The target was nuclear transport factor 2 from Bdelloidea.

Target sequence: MTDEQVKDVGKAFIQHYYQTFDTGSRESVAALYEPSVGRMDFNGAKTAVGVAEITERLRSYTFTTINHTVSTIDIQQTYDNGILIVVTGMLRADNDQPMQFTETFLLKGANNSWFVVNNFFRLVFHG

Starting antibody Fv, with each chain numbered sequentially: VH: QITLKESGPTLVKPTQTLTLTCTFSGFSLDAFLLIVSWIRQPPGKALEWLASIIVDGENYYNPSLKSRLTVTKDTSKNQVVLTMTNMDPVDTATYYCARQRGLYFEYWGQGTLVTVSS VL: DIQMTQSPSSLSTSVGDRVTITCRASQDIRNYLAWYQQKPGKAPKLLIYDASSLQSGVASRFSGSGSGTDFTFTISSLQPEDVATYFCQQSFVMPFTFGQGTKLEIK

Modelled complex:
């Protein structure tokens, strides 16, 4: 893929991911992960592996409403034809104040679709 | 309204372990990405940050005290617990729990004075 | 660790006077600085965040300025209820550190 194609795919994936996260079901978010080996880290908690564990973690989140606002997106193609994405932004859960976050995605392609194989989320609470 | 209250012993002997509980309450569950911090103030001295816990994440400790500190949570009781081992008279201080909002400590408990003496 | 040094350590002045307190960081902390008020026997209260932003519900006579290493906290017209100790705090890097405080009294 060209650099432009990689960036287009990455931007579209991030828009879809956060739209799904903010407006869809917890199961819909989990379905964006590779079902057997997809990994989700949340603020250094134990890694959730596979759709069952990722779904359980997402269901444990206590917010009723959430909104992600993306500030920056950095996108690279990896050596092994994956897409590495780093996001910074703001999130707002329920009526709380917005909080700064960073999130990293490694995407792999299969059957004309892209799936998350690695994810790191970090709340930013220092400069 | 968000409120925090520290509870635990007010007198501890040297070498003993201090356990303090922060109980927080409010009209809504702000549990997602909740940050609770422990800060102490020795009499007449500057505040000292001890630890922070992100309820859905890992803990952070002041490096100078890390070997002596543990913070745990009990979300069913709306509580965060500080444990500090091997107490010494220099650890005499008012201990506060606070809710951290972004980069700063927005809501504080009233504090509890812990005296360490034989 | 980043050391925060306040000046003066104590201050006695009259109702209606302008009060200025300074805070110096041992290294560049950009604007990651807050000011707190602590009345006797009470917990600290956040007044100013991000060096110059006024916390909700805080009187407009309080203000902050500065960036980098040098910061200033100002009370434009001292009121009787402002008798307290004032602290700065940096949040640029862990461990979070506080100034030693400035005790403010009325003559």
């Amino acid at each position: 893929m060209t650099d432009e194609q990689v960036k287009d795919v990455g931007k579209a994936f991030i828009q879809h991911y956060y739209q799904t996260f903010d407006t869809g079901s917890r199961e819909s978010v989990a379905a964006l992960y590779e079902p057997s080996v997809g990994r989700m880290d949340f603020n250094g908690a134990k890694t959730a592996v596979g759709v069952a564990e990722i779904t359980e973690r997402l269901r444990s989140y206590t917010f009723t409403t959430i909104n992600h606002t993306v500030s920056t997106i950095d996108i690279q193609q990896t050596y092994d034809n994956g897409i590495l994405i780093v996001v910074t932004g703001m999130l707002r859960a329920d009526n709380d104040q917005p909080m700064q976050f960073t999130e990293t995605f490694l995407l792999k392609g299969a059957n004309n679709s892209w799936f998350v194989v690695n994810n790191f989320f970090r709340l930013v609470f220092h400069g | 309204q968000i409120t925090l209250k520290e509870s635990g012993p007010t007198l501890v002997k040297p070498t003993q372990t201090l356990t303090l509980t922060c109980t927080f309450s409010g009209f809504s569950l702000d549990a997602f990405l909740l940050i609770v911090s422990w800060i102490r103030q020795p009499p007449g001295k500057a505040l000292e940050w001890l630890a922070s816990i992100i309820v859905d994440g890992e803990n952070y400790y002041n490096p100078s005290l890390k070997s002596r500190l543990t913070v745990t949570k009990d979300t069913s009781k709306n509580q965060v617990v500080l444990t500090m081992t091997n107490m010494d008279p220099v650890d005499t201080a008012t201990y506060y729990c606070a809710r951290q909002r972004g980069l700063y400590f927005e809501y504080w408990g009233q504090g509890t004075l812990v005296t360490v003496s034989s | 660790d980043i050391q925060m040094t306040q000046s003066p350590s104590s201050l006695s002045t009259s109702v209606g006077d302008r009060v200025t307190i300074t805070c110096r960081a041992s290294q560049d902390i950009r604007n990651y600085l807050a000011w707190y008020q602590q009345k006797p026997g009470k917990a600290p209260k956040l007044l100013i965040y991000d060096a110059s932003s006024l916390q909700s519900g805080v009187a407009s006579r309080f203000s902050g300025s500065g960036s980098g290493t040098d910061f200033t906290f100002t009370i434009s017209s001292l009121q009787p209820e402002d008798v307290a100790t004032y602290f700065c705090q940096q949040s640029f890097v862990m461990p979070f550190t506080f100034g030693q405080g400035t005790k403010l009294e009325i003559k």

All structures and binding outcomes here were computed, and none was measured.

## Mutant 1

VH L33Q/D56A was predicted to bind much more weakly than the starting design, which remained the template. VH L33 in CDR-H1 had rested against target F42, L91, M99, F121 and L123, and VH D56 in CDR-H2 against target F42. The mutant could not be placed reliably. A polar glutamine probably suited that hydrophobic patch poorly, although the effects of the two swaps could not be separated.

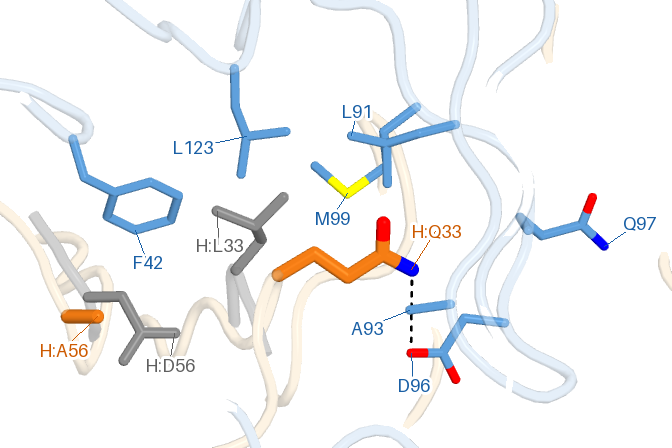
VH L33Q/D56A, with old side chains in gray, new ones in orange, and target residues including F42, L91, M99 and L123 in blue. In every panel, a dashed line is a polar contact in that particular model; only those that persist from model to model count as bonds in the text.

## Mutant 2

The single swap VH G57D was computed to be unfavorable and was dropped. This CDR-H2 glycine had only grazed target F42 and N43, and no dependable pose emerged with aspartate. Such light contacts did not explain the loss; the loop may have needed glycine's backbone freedom.

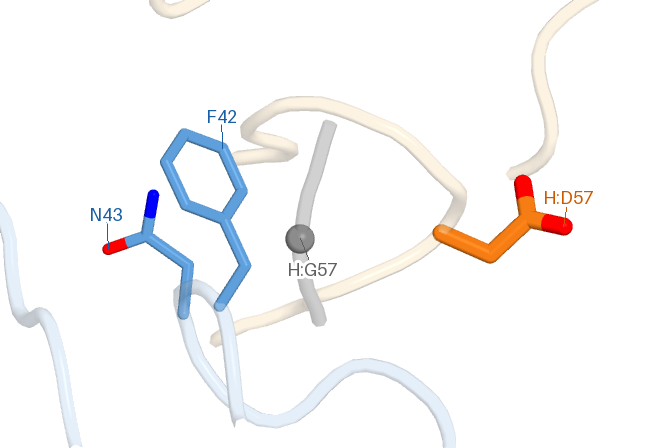
VH G57D laid onto the template's pose, beside target F42 and N43.

## Mutant 3

With VH F32L/I54L/R101G, the Fv was predicted to bind more weakly, so the template stood. VH F32 had nestled among target F42, Y61, F63 and I66, VH I54 had touched target N43 and F125, and VH R101 in CDR-H3 had formed a salt bridge with target D96. The new binding geometry was uncertain. Reshaped hydrophobic side chains or the missing charge could each have contributed.

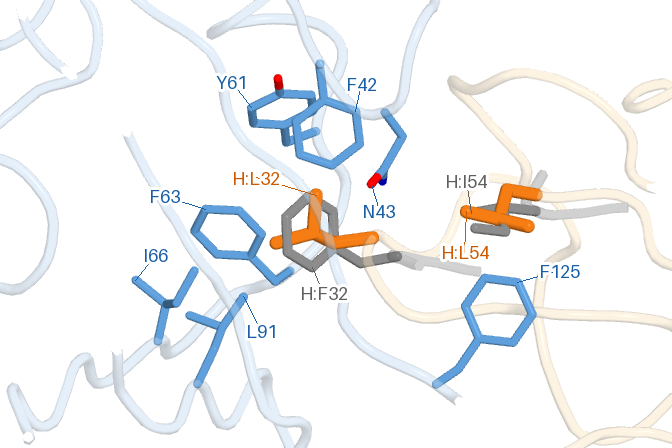
VH F32L/I54L with target F42, N43, Y61, F63 and F125.

## Mutant 4

VH F32W alone was computed to be unfavorable and was not kept. The phenylalanine had filled the largely aromatic pocket around target F42, Y61 and F63 while its backbone hydrogen-bonded to target T62. Tryptophan gave no trustworthy pose. Since it preserved aromatic character, its extra bulk was a plausible cause.

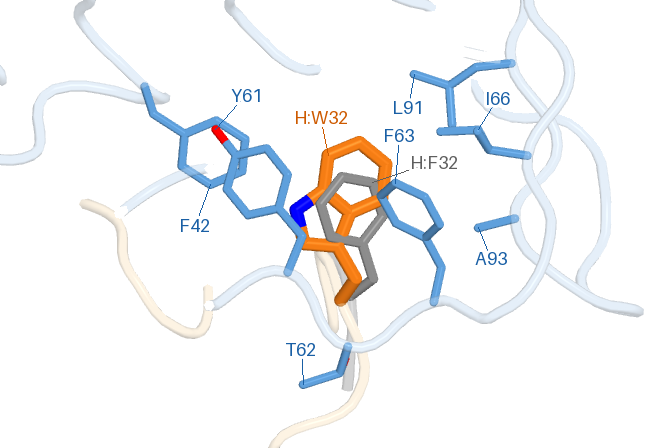
VH F32W among target F42, Y61, T62, F63 and I66.

## Mutant 5

VH A31H was predicted to bind more tightly and became the template. The CDR-H1 alanine had scarcely reached target T62, whereas histidine lay against target D96 and hydrogen-bonded to it. Neighboring VH D30 also settled against target T62. The gain probably came from a longer side chain able to donate a hydrogen bond to an acidic part of the target.

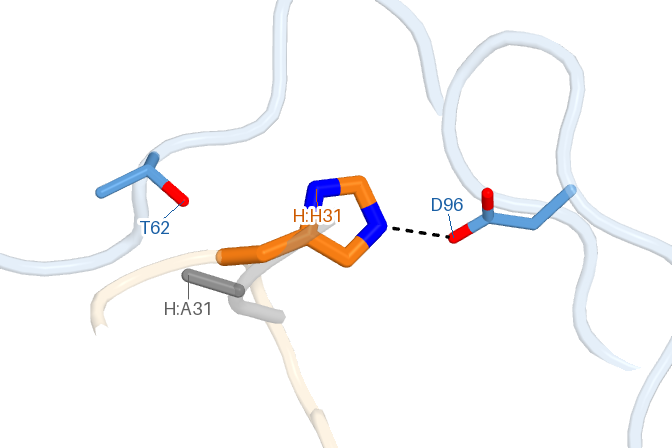
VH A31H with target T62 and D96.

## Mutant 6

Combining VH F32L/Q100W with VL Y32N was computed to be strongly unfavorable, and all three swaps were discarded. In the template, VH F32 occupied the aromatic pocket, VH Q100 in CDR-H3 brushed target F125, and VL Y32 in CDR-L1 leaned on target G127. The mutant's contacts could not be assigned with confidence. Leucine at VH 32 had now appeared in two losing mutants, but never alone, so its share of the blame was unknown.

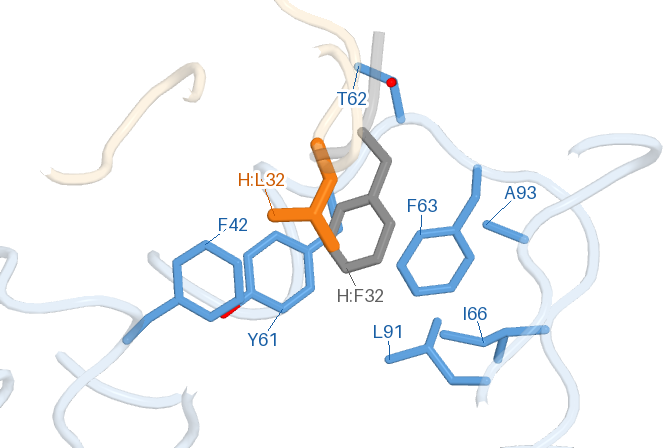
VH F32L surrounded by target F42, Y61, F63, I66 and A93.

## Mutant 7

VH D30N/F32I together with VL F96W was computed to be favorable, and all three entered the template. VH I32 retained the phenylalanine's contacts with target F42, Y61, F63 and I66, giving up A93 and reaching F21. VH N30 and I32 both made main-chain-to-main-chain hydrogen bonds with target T62. In CDR-L3, VL W96 lay on target F125, where the phenylalanine had met target H126.

The neighbors adjusted too. VH H31 moved its hydrogen bond from target D96 to D94 and added a backbone bond to target T62, while VH L33 traded target F42 for A93. The β-branched isoleucine may have encouraged backbone pairing while still filling the pocket, but no swap was tested separately.

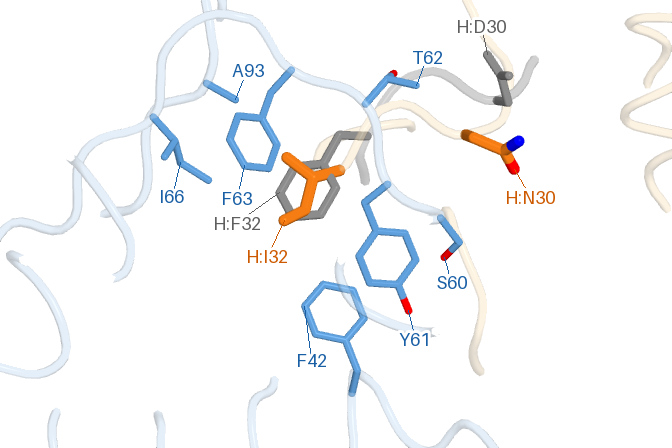
VH D30N/F32I with target F42, S60, Y61, T62 and F63.

## Mutant 8

The VH D56M mutant was predicted to bind far more weakly and was set aside. In the current template, VH D56 sat against target Y61 and hydrogen-bonded to it. No credible pose was found for methionine. A thioether accepts hydrogen bonds much less readily than a carboxylate, which suggested that this polar contact mattered.

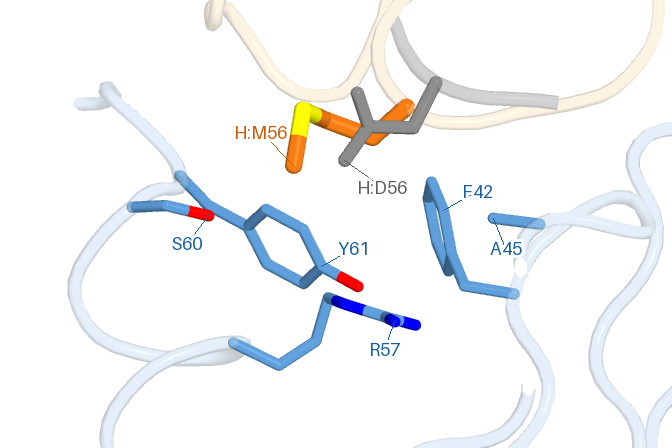
VH D56M near target F42, R57, S60 and Y61.

## Mutant 9

VH I32R/V55I was computed to be highly unfavorable, leaving the template unchanged. VH I32 had been tucked among target F21, F42, Y61, F63 and I66, and VH V55 in CDR-H2 had touched target Y61. The modelled complex was too uncertain to interpret. Burying a charged arginine in a hydrophobic pocket seemed the likelier problem, though the conservative swap at VH 55 could not be cleared.

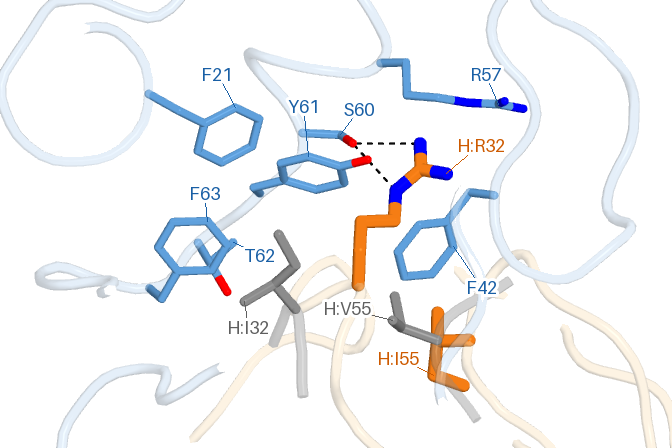
VH I32R/V55I with target F21, F42, Y61 and F63.

## Mutant 10

Carrying VH D56W, the Fv was predicted to bind much more weakly, and the aspartate stayed. The swap removed the carboxylate beside target Y61, and the mutant had no convincing placement. Both methionine and tryptophan had now fared badly here, consistent with a need for a small polar partner for that tyrosine.

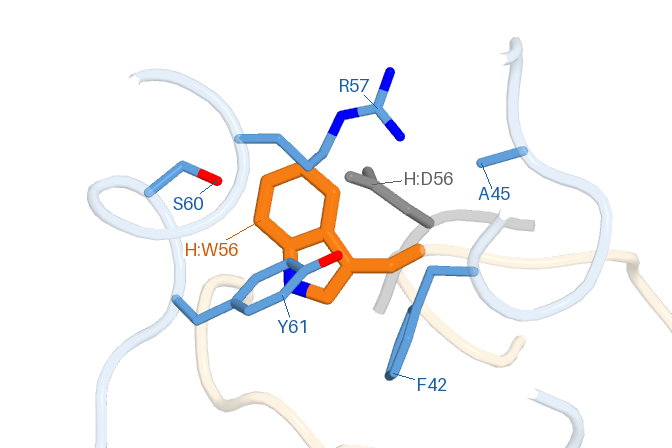
VH D56W beside target F42, A45, R57 and Y61.

## Mutant 11

The pair VH H31A/L33G was computed to be very unfavorable and was not carried forward. VH H31 had hydrogen-bonded to target D94, and VH L33 had covered target L91, R92, A93, M99 and L123. No reliable structure resulted. Trimming both side chains presumably sacrificed polar and hydrophobic contacts together, and glycine may also have loosened CDR-H1.

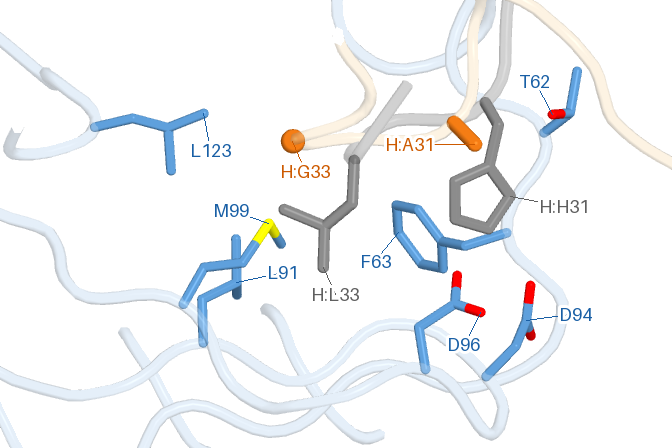
VH H31A/L33G with target T62, L91, D94, M99 and L123.

## Mutant 12

VH N30S/H31A/I32F was predicted to bind far more weakly than the template, which was retained. VH S30 and A31 only skimmed the target, losing their predecessors' hydrogen bonds to target T62 and D94. VH F32 still filled the pocket and kept a backbone bond to target T62, but the pairing of the two main chains was gone.

Elsewhere, VH L33 shifted from target A93 back to F42, VH V55 left target Y61, and VH D56 lost its hydrogen bond to that tyrosine. Filling the pocket apparently could not make up for the weakened hydrogen-bond network around it.

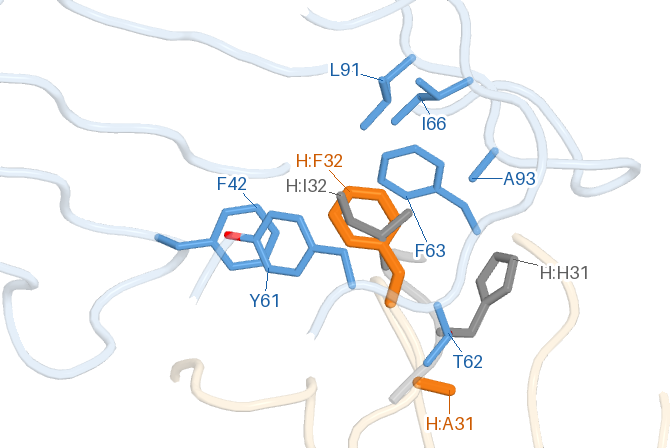
VH H31A/I32F among target F42, Y61, T62, F63 and A93.

## Mutant 13

On its own, VH I35F was computed to be unfavorable, so isoleucine was kept. This CDR-H1 residue had spanned target M99 and F125, whereas phenylalanine reached only F125. New contacts appeared between VH H31 and target F63, VH E58 and target G44, and VH Y104 and target Q97. However, VH I32 lost its main-chain pairing with target T62, VH I54 its contact with target N43, and VH D56 its hydrogen bond to target Y61. The larger ring seemed to have nudged the interface out of register.

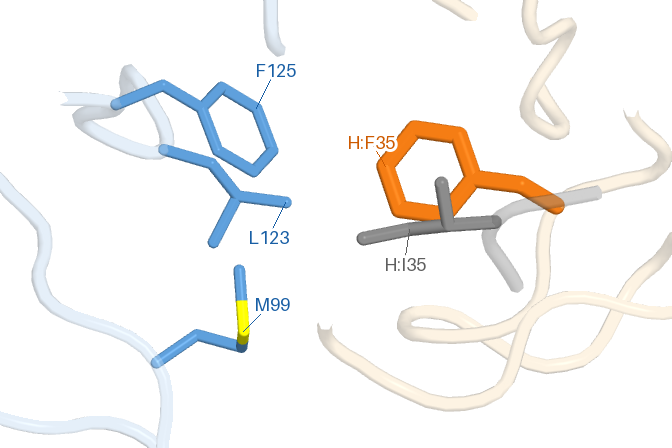
VH I35F with target M99, L123 and F125.

## Mutant 14

VH N30W/R101S was predicted to bind much more tightly, and both swaps were adopted. VH W30 preserved the main-chain pairing with target T62, added a further backbone hydrogen bond to it, and lay across target S60 and Y61. VH R101 had touched target D96 and Q97 and bonded to the backbone of target N95. The smaller VH S101 stayed against target Q97 and bonded to its backbone instead.

The broad indole probably covered surface that asparagine had left open, while serine kept a polar link with less flexibility to lose on binding. Either swap, or both, could have driven the gain.

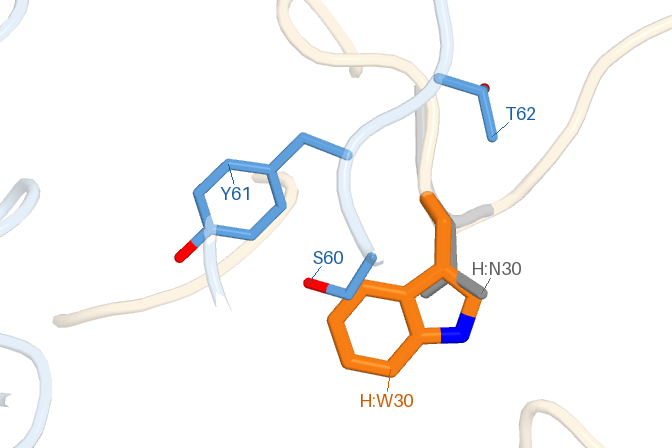
VH N30W alongside target S60, Y61 and T62.

## What the target favored

Mutant 14 was the best design overall. It carried VH D30W/A31H/F32I/R101S and VL F96W relative to the start, and was predicted to bind far more tightly, with a confidently modelled interface.

Final sequence: VH: QITLKESGPTLVKPTQTLTLTCTFSGFSLWHILLIVSWIRQPPGKALEWLASIIVDGENYYNPSLKSRLTVTKDTSKNQVVLTMTNMDPVDTATYYCARQSGLYFEYWGQGTLVTVSS VL: DIQMTQSPSSLSTSVGDRVTITCRASQDIRNYLAWYQQKPGKAPKLLIYDASSLQSGVASRFSGSGSGTDFTFTISSLQPEDVATYFCQQSFVMPWTFGQGTKLEIK

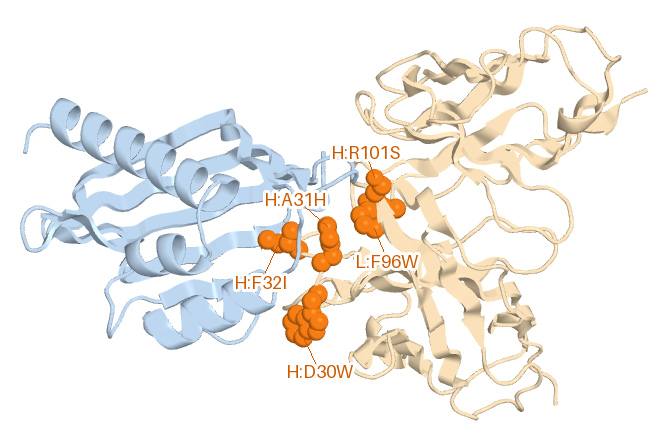
The final complex, with the target in pale blue, the binder in pale orange, and side chains that differ from the start as orange spheres.

The predictions favored a CDR-H1 whose backbone paired with target T62, with isoleucine at VH 32 in the aromatic pocket and leucine at VH 33 on target L91, M99 and L123. Beside these, they favored a hydrogen-bonding histidine at VH 31 near target D94 and D96, and a broad aromatic at VH 30 over target S60 and Y61. Among the retained swaps, only the histidine was tested alone.

In CDR-H2, the preferred design kept glycine at VH 57 and aspartate at VH 56 for target Y61. It surrounded target F125 with hydrophobic side chains, including VH I35, VH L103 and VL W96, and offered a small polar residue at VH 101 to target Q97. Salt bridges from VH E58 to target R122 and from VH R99 to target D96 were present at both start and finish but were never probed.

The predictions argued against bulkier rings at VH 32 and 35, large hydrophobic residues at VH 56, and aspartate at VH 57. Less directly, from combined swaps, they disfavored a charge at VH 32 and a polar or absent side chain at VH 33.